Client: What surface does this minibinder cover on the ribonuclease P protein component from Erysipelotrichia?

Target: MKKTNRVTANNDFAKIVKTGMTKKNESFTIHVLANELKKTRIGISVSSRLGSAIKRNKIKRQVRAMCDALIDYNFLSVDIVIVVKKQFMLNDFWQNKELLQFLLTLKRGT

Starting binder: QLSEELKKRLRELGQDFFVMAFNKLRKAMKEGSMTKKEFLKQARKDFLKLAKEYGVSPEESKDARKAIIAFLAFLWDADINYQ

Backbone model:
């Protein structure tokens, strides 16, 4: 995931969470808001309750890897904030990737 | 055959359409003015109208149109959890 495809500004992150359309499953909540940037940007939120900074950074890297496999960042003009839930820690990587794929409805070749 | 020019037009068409359709989706859901079926039918019609302005045929835009409409349909169901 390139830096240009990340939501980094605190006010952008807050706007997406507060005003975006929300979907969720056991491992993720996502907030979706159209932008005018002609690209997809992803923000990832991992609560401090899910573990240490080292563990939270590992979770973020896993979610970024899932996004890179699932998302064409040039296809839409959309911001998506992904909030990781506690059940993520109990599921394996492939279970979580499938849950994210269903939540995004971005299956390639379907 | 997809040229670099056609690929660029398809990306711009999809991006511009999505912004307009997303805003219409949110309005329709807040107002309760349309069913999901009515919204999606109008969205397909709006896509094809915009595609014509971009000089892109229905066949050339078919895959992009299907993918974007599917995402809008998914987002329509998202309002069950909307605050």
């Amino acid at each position: 995931m390139k830096k240009t495809n990340r939501v980094t500004a605190n006010n952008d992150f807050a706007k997406i969470v507060k005003t975006g359309m929300t979907k969720k499953n056991e491992s993720f909540t996502i907030h979706v808001l159209a932008n005018e940037l002609k690209k997809t940007r992803i923000g990832i939120s991992v609560s401090s309750r899910l573990g240490s900074a080292i563990k939270r950074n590992k979770i973020k890297r896993q979610v970024r890897a899932m996004c890179d496999a699932l998302i064409d960042y040039n296809f839409l003009s959309v911001d998506i904030v992904i909030v990781v839930k506690k059940q993520f820690m109990l599921n394996d990587f492939w279970q979580n990737k499938e849950l994210l794929q269903f939540l995004l409805t971005l299956k390639r070749g379907t | 055959q997809l040229s670099e020019e056609l690929k660029k037009r398809l990306r711009e068409l999809g991006q511009d359409f999505f912004v307009m359709a997303f805003n219409k989706l949110r309005k329709a859901m807040k107002e309760g003015s349309m069913t999901k079926k009515e919204f999606l039918k109008q969205a397909r019609k709006d896509f094809l109208k915009l595609a014509k302005e971009y000089g892109v045929s229905p066949e050339e835009s078919k895959d992009a149109r299907k993918a974007i409409i599917a995402f809008l349909a998914f987002l329509w169901d998202a309002d069950i959890n909307y605050q």

Consultant: It lies across target strands bearing M21, V32, A34 and V78, and a loop bearing N74, F75 and L76, mainly using its helices 1 and 3. Every structure and outcome here is computed rather than measured.

Client: Take the starting design as the incumbent, the best so far. What does the swap I68→D do?

Consultant: Predicted affinity is far lower. I68, in helix 3, rests against target F75 and L76, whereas the variant has no reliable placement. Burying a charge against those nonpolar side chains is probably costly.

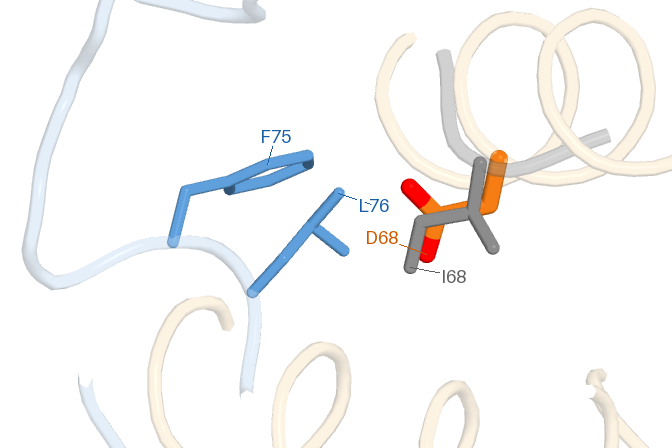
I68→D beside target F75 and L76, with the old side chain gray, the new one orange and target residues blue. Throughout, dashed lines are the polar contacts of just the one model drawn; some don't hold up in repeat predictions, and the text doesn't count them.

Client: And F22→W/A64→V?

Consultant: That ranks worse. In helix 1, tryptophan keeps phenylalanine's contacts with target M21, V32, L33 and A34. In helix 3, valine presses on target F75, which alanine only grazes. Either larger side chain might crowd the interface, but the contacts don't explain the decline.

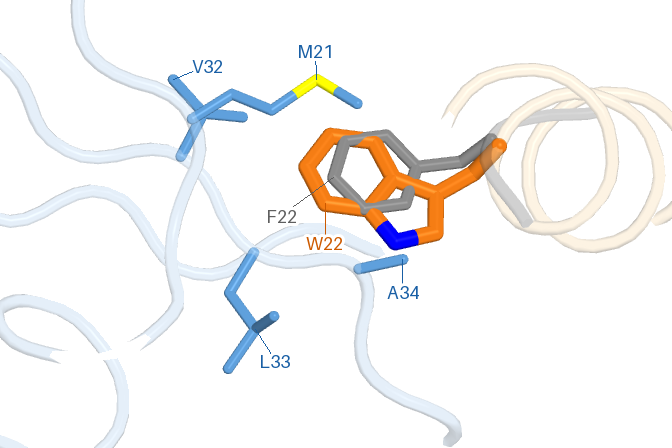
F22→W with target M21, V32, L33 and A34.

Client: What about D16→N?

Consultant: Predicted affinity is essentially unchanged, so the incumbent stays. D16, in helix 1, just brushes target K38, and asparagine makes no lasting contact. The charge seems to matter little in this design.

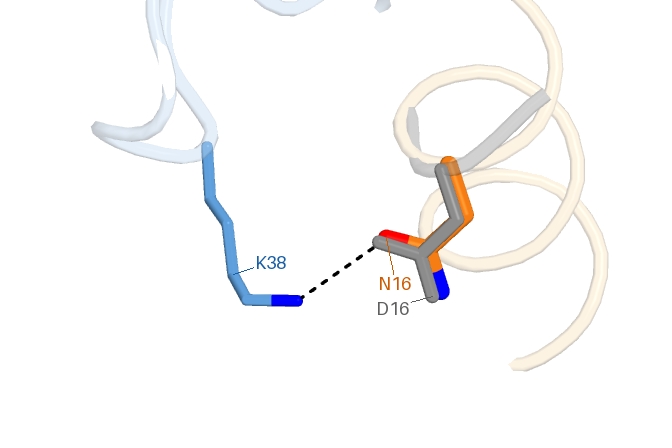
D16→N near target K38.

Client: How does L75→F fare?

Consultant: It underperforms in silico. This helix 3 position keeps target M21 and V32 and adds K23. Elsewhere, binder R26 gains target L33, while binder F71 loses target L104. The bulkier ring may shift the surrounding packing.

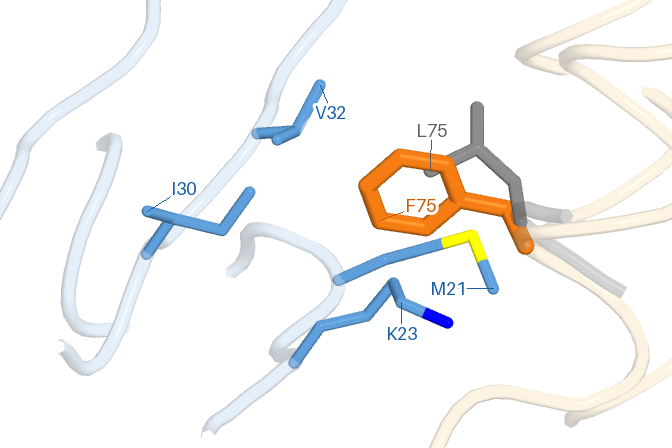
L75→F among target M21, K23, I30 and V32.

Client: And V19→E/F22→Q?

Consultant: The pair is expected to reduce affinity sharply. In helix 1, V19 skims target A34, N35 and S77, while F22 covers the strands. The variant finds no convincing binding mode. Losing the ring, adding a charge or both could be responsible.

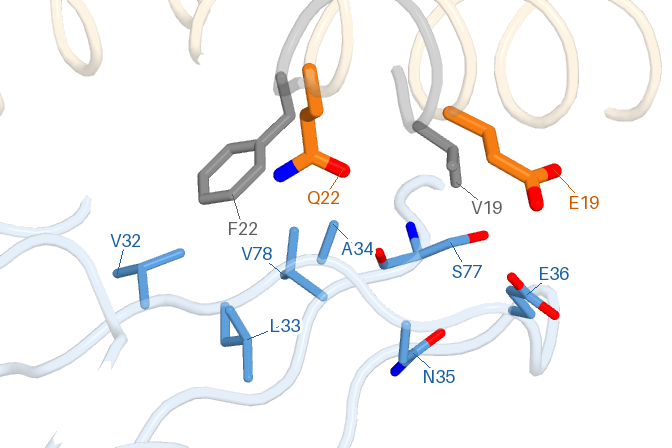
V19→E/F22→Q with target V32, L33, A34, N35 and S77.

Client: What happens with L75→D?

Consultant: It ranks far worse. Leucine sits against target M21 and V32, and with aspartate the binder's placement becomes uncertain. Those nonpolar partners probably cannot compensate a carboxylate for the water it must shed.

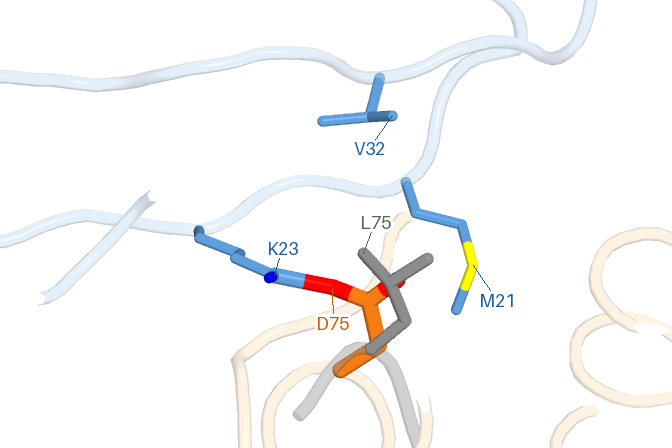
L75→D beside target M21, K23 and V32.

Client: And Q15→H?

Consultant: Predicted affinity is lower. Q15, in helix 1, hydrogen-bonds to the backbone of target K38 and N74 and lies against K38, L76 and S77. Histidine keeps all but the S77 contact. Its rigid ring may fit less comfortably, though the contacts leave the cause unclear.

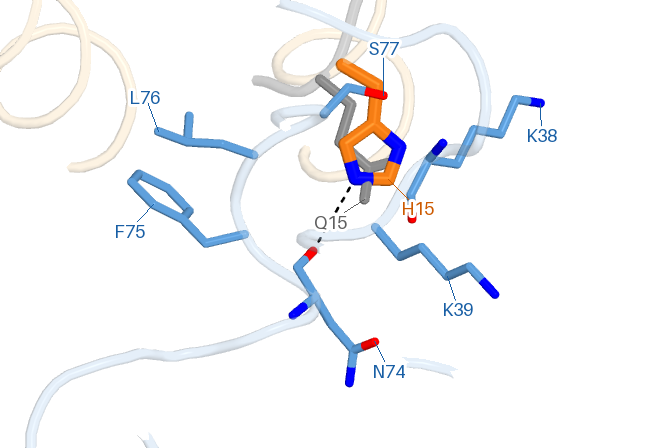
Q15→H with target K38, N74, L76 and S77.

Client: What does A64→G/Y82→D do?

Consultant: It outperforms in silico and becomes the incumbent, so both swaps carry forward. Glycine, like alanine, only grazes target F75. Binder loop position 82 trades target G20 and M21 for T19. These changes offer no clear explanation, and neither swap can be credited alone.

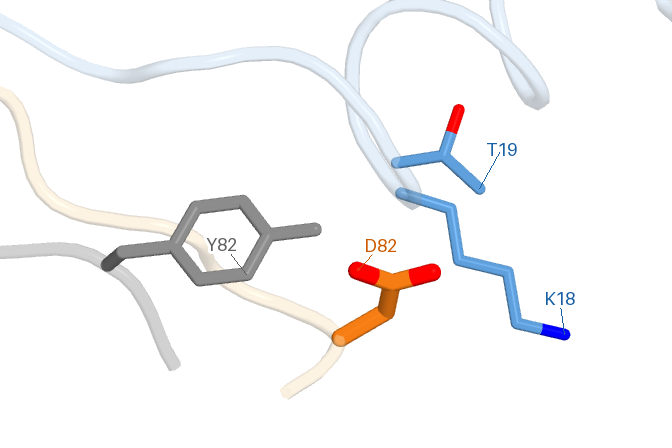
Y82→D near target K18 and T19, with the old binder laid onto the new pose.

Client: From there, F71→Q?

Consultant: It is predicted to destabilize the complex greatly. In the incumbent, this helix 3 ring meets target V32, L76 and L106, but the variant has no dependable docking. A polar amide presumably cannot replace that hydrophobic packing.

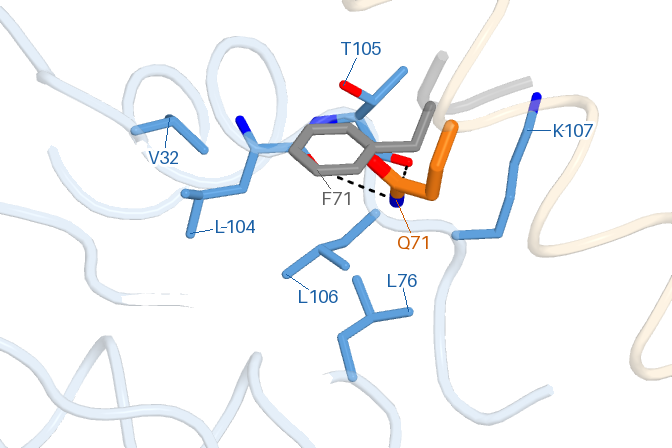
F71→Q among target V32, L76, L104 and L106.

Client: How about F18→Q/A67→M?

Consultant: It ranks far worse. F18 in helix 1 nestles against target A34, L76 and V78, and A67 in helix 3 touches target F75. No credible complex emerges for the variant. Lost aromatic packing and crowding by methionine are both plausible causes.

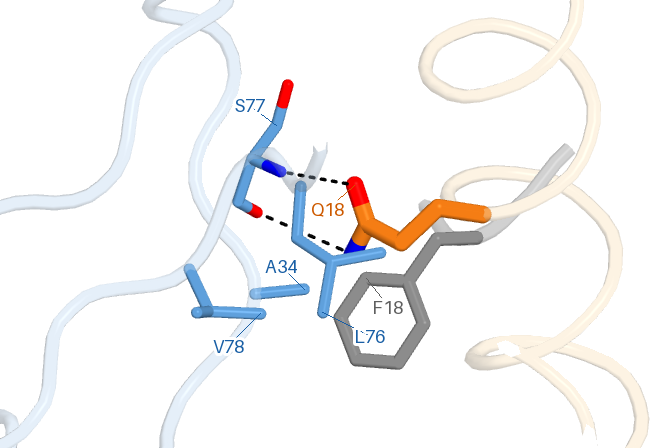
F18→Q with target A34, L76, S77 and V78.

Client: And Q15→S/L75→A?

Consultant: Predicted affinity is much lower, and the binding geometry is unresolved. Serine may be too short to reach the backbone of target K38 and N74, and alanine too small to cover target M21 and V32. Their effects cannot be separated.

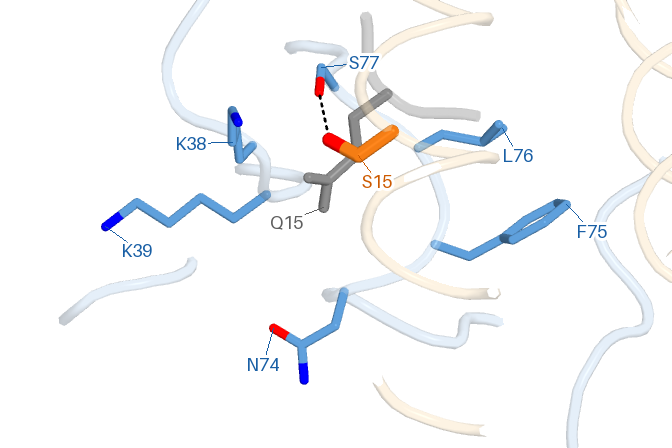
Q15→S near target K38, N74, L76 and S77.

Client: What about F22→H?

Consultant: It underperforms badly in silico, with no trustworthy placement. Histidine is aromatic but smaller and more polar than phenylalanine, which suggests that target M21, V32, L33 and A34 favor a hydrophobic partner.

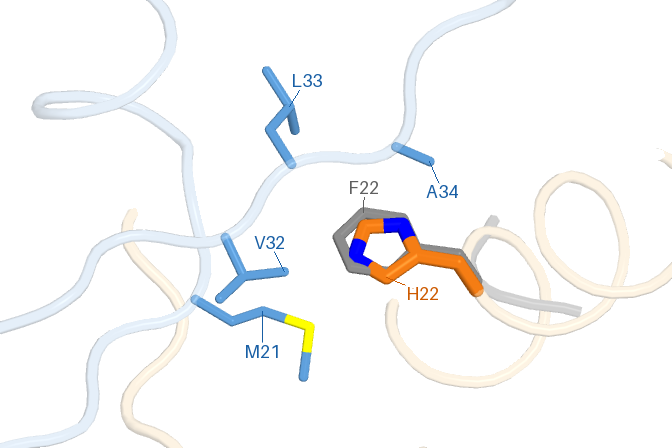
F22→H beside target M21, V32, L33 and A34.

Client: And R11→G?

Consultant: It is expected to reduce affinity greatly. R11, in helix 1, leans on target N74, while the variant cannot be placed with confidence. Glycine removes that side chain and may also loosen the helix.

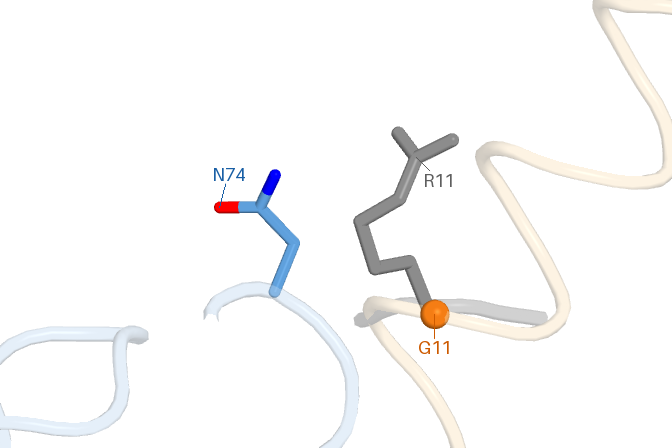
R11→G next to target N74.

Client: How does L25→F/D79→E fare?

Consultant: It ranks far worse. Position 25, in helix 1, still touches target M21. Loop position 79 loses its backbone-to-backbone hydrogen bond with target T22 and meets M21 instead. Binder F18 gains target S77, and binder F74 gains target F102. The lost bond or crowding around M21 may outweigh those additions, but neither swap is isolated.

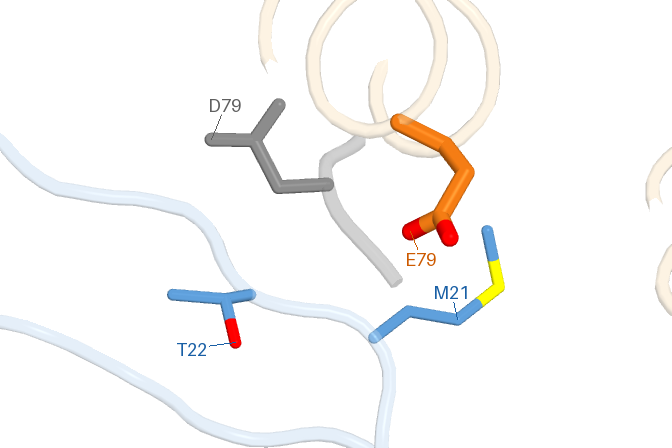
D79→E with target M21 and T22.

Client: And Q15→T/F71→L?

Consultant: Predicted affinity is far lower, with no well-defined complex. Threonine may fall short of glutamine's hydrogen bonds to target K38 and N74, and leucine may underfill the space by target V32, L76 and L106. Either could account for it.

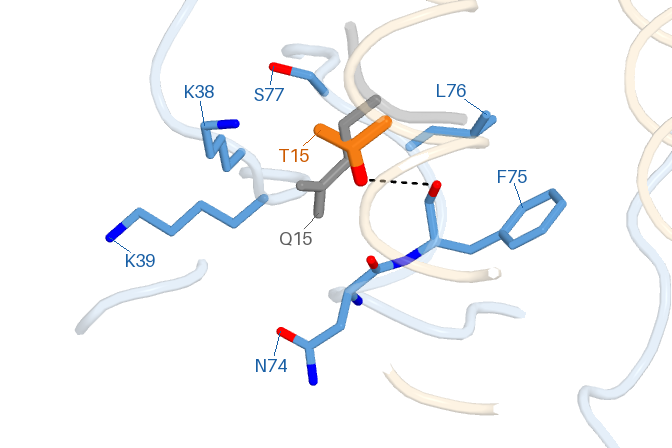
Q15→T beside target K38, N74, L76 and S77.

Client: What about G14→N?

Consultant: It is expected to enhance affinity greatly, and the variant becomes the incumbent. Glycine, in helix 1, hardly reaches target F75, whereas asparagine settles against it, although binder F71 loses target L106. The added side chain plausibly fills a gap beside the target's ring.

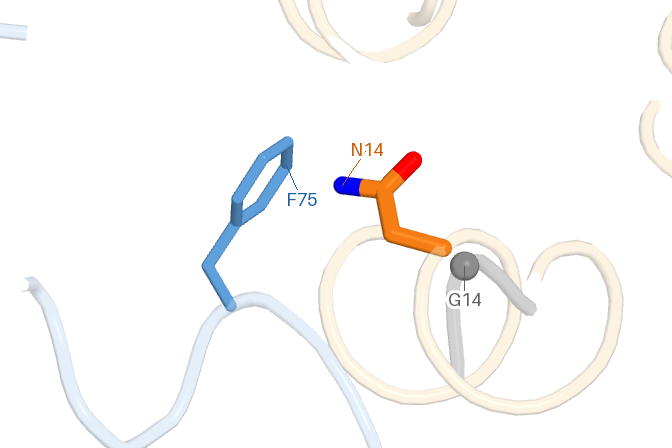
G14→N next to target F75.

Client: Which design is best overall?

Consultant: The one carrying G14→N/A64→G/Y82→D. It ranks far better than the start, and its interface is confidently predicted.

Final binder: QLSEELKKRLRELNQDFFVMAFNKLRKAMKEGSMTKKEFLKQARKDFLKLAKEYGVSPEESKDGRKAIIAFLAFLWDADINDQ

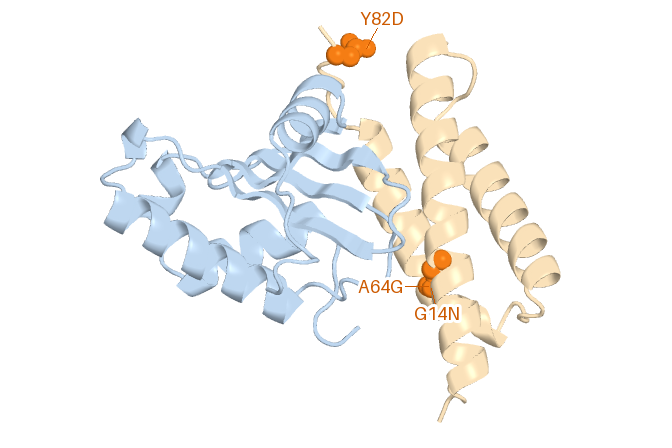
The whole final complex, with the target pale blue, the binder pale orange and side chains that differ from the start as orange spheres.

Client: So what does this target want from a binder?

Consultant: The predictions favor a closely fitted hydrophobic core: binder F18 on target A34, L76 and V78; binder F22 and L75 on target M21 and V32; binder I68 on target F75 and L76; and binder F71 on target V32 and L76. Among the side chains tried, phenylalanine does best at 18, 22 and 71, isoleucine at 68 and leucine at 75, though the evidence for 18 comes from a paired swap.

Around that core, they favor binder N14 against target F75, binder R11 against target N74, and binder Q15 reaching the backbone of target K38 and N74. The backbone bond from binder D79 to target T22 may also be worth keeping. Binder D16 forms a salt bridge with target K38 in the final model, though removing its charge from the starting design makes little difference.

They disfavor aspartate at binder positions 68 and 75, polar side chains at 22 and 71, and glycine at 11. Extra bulk in the core also looks best avoided, since phenylalanine at binder position 75 touches more of the target yet ranks worse.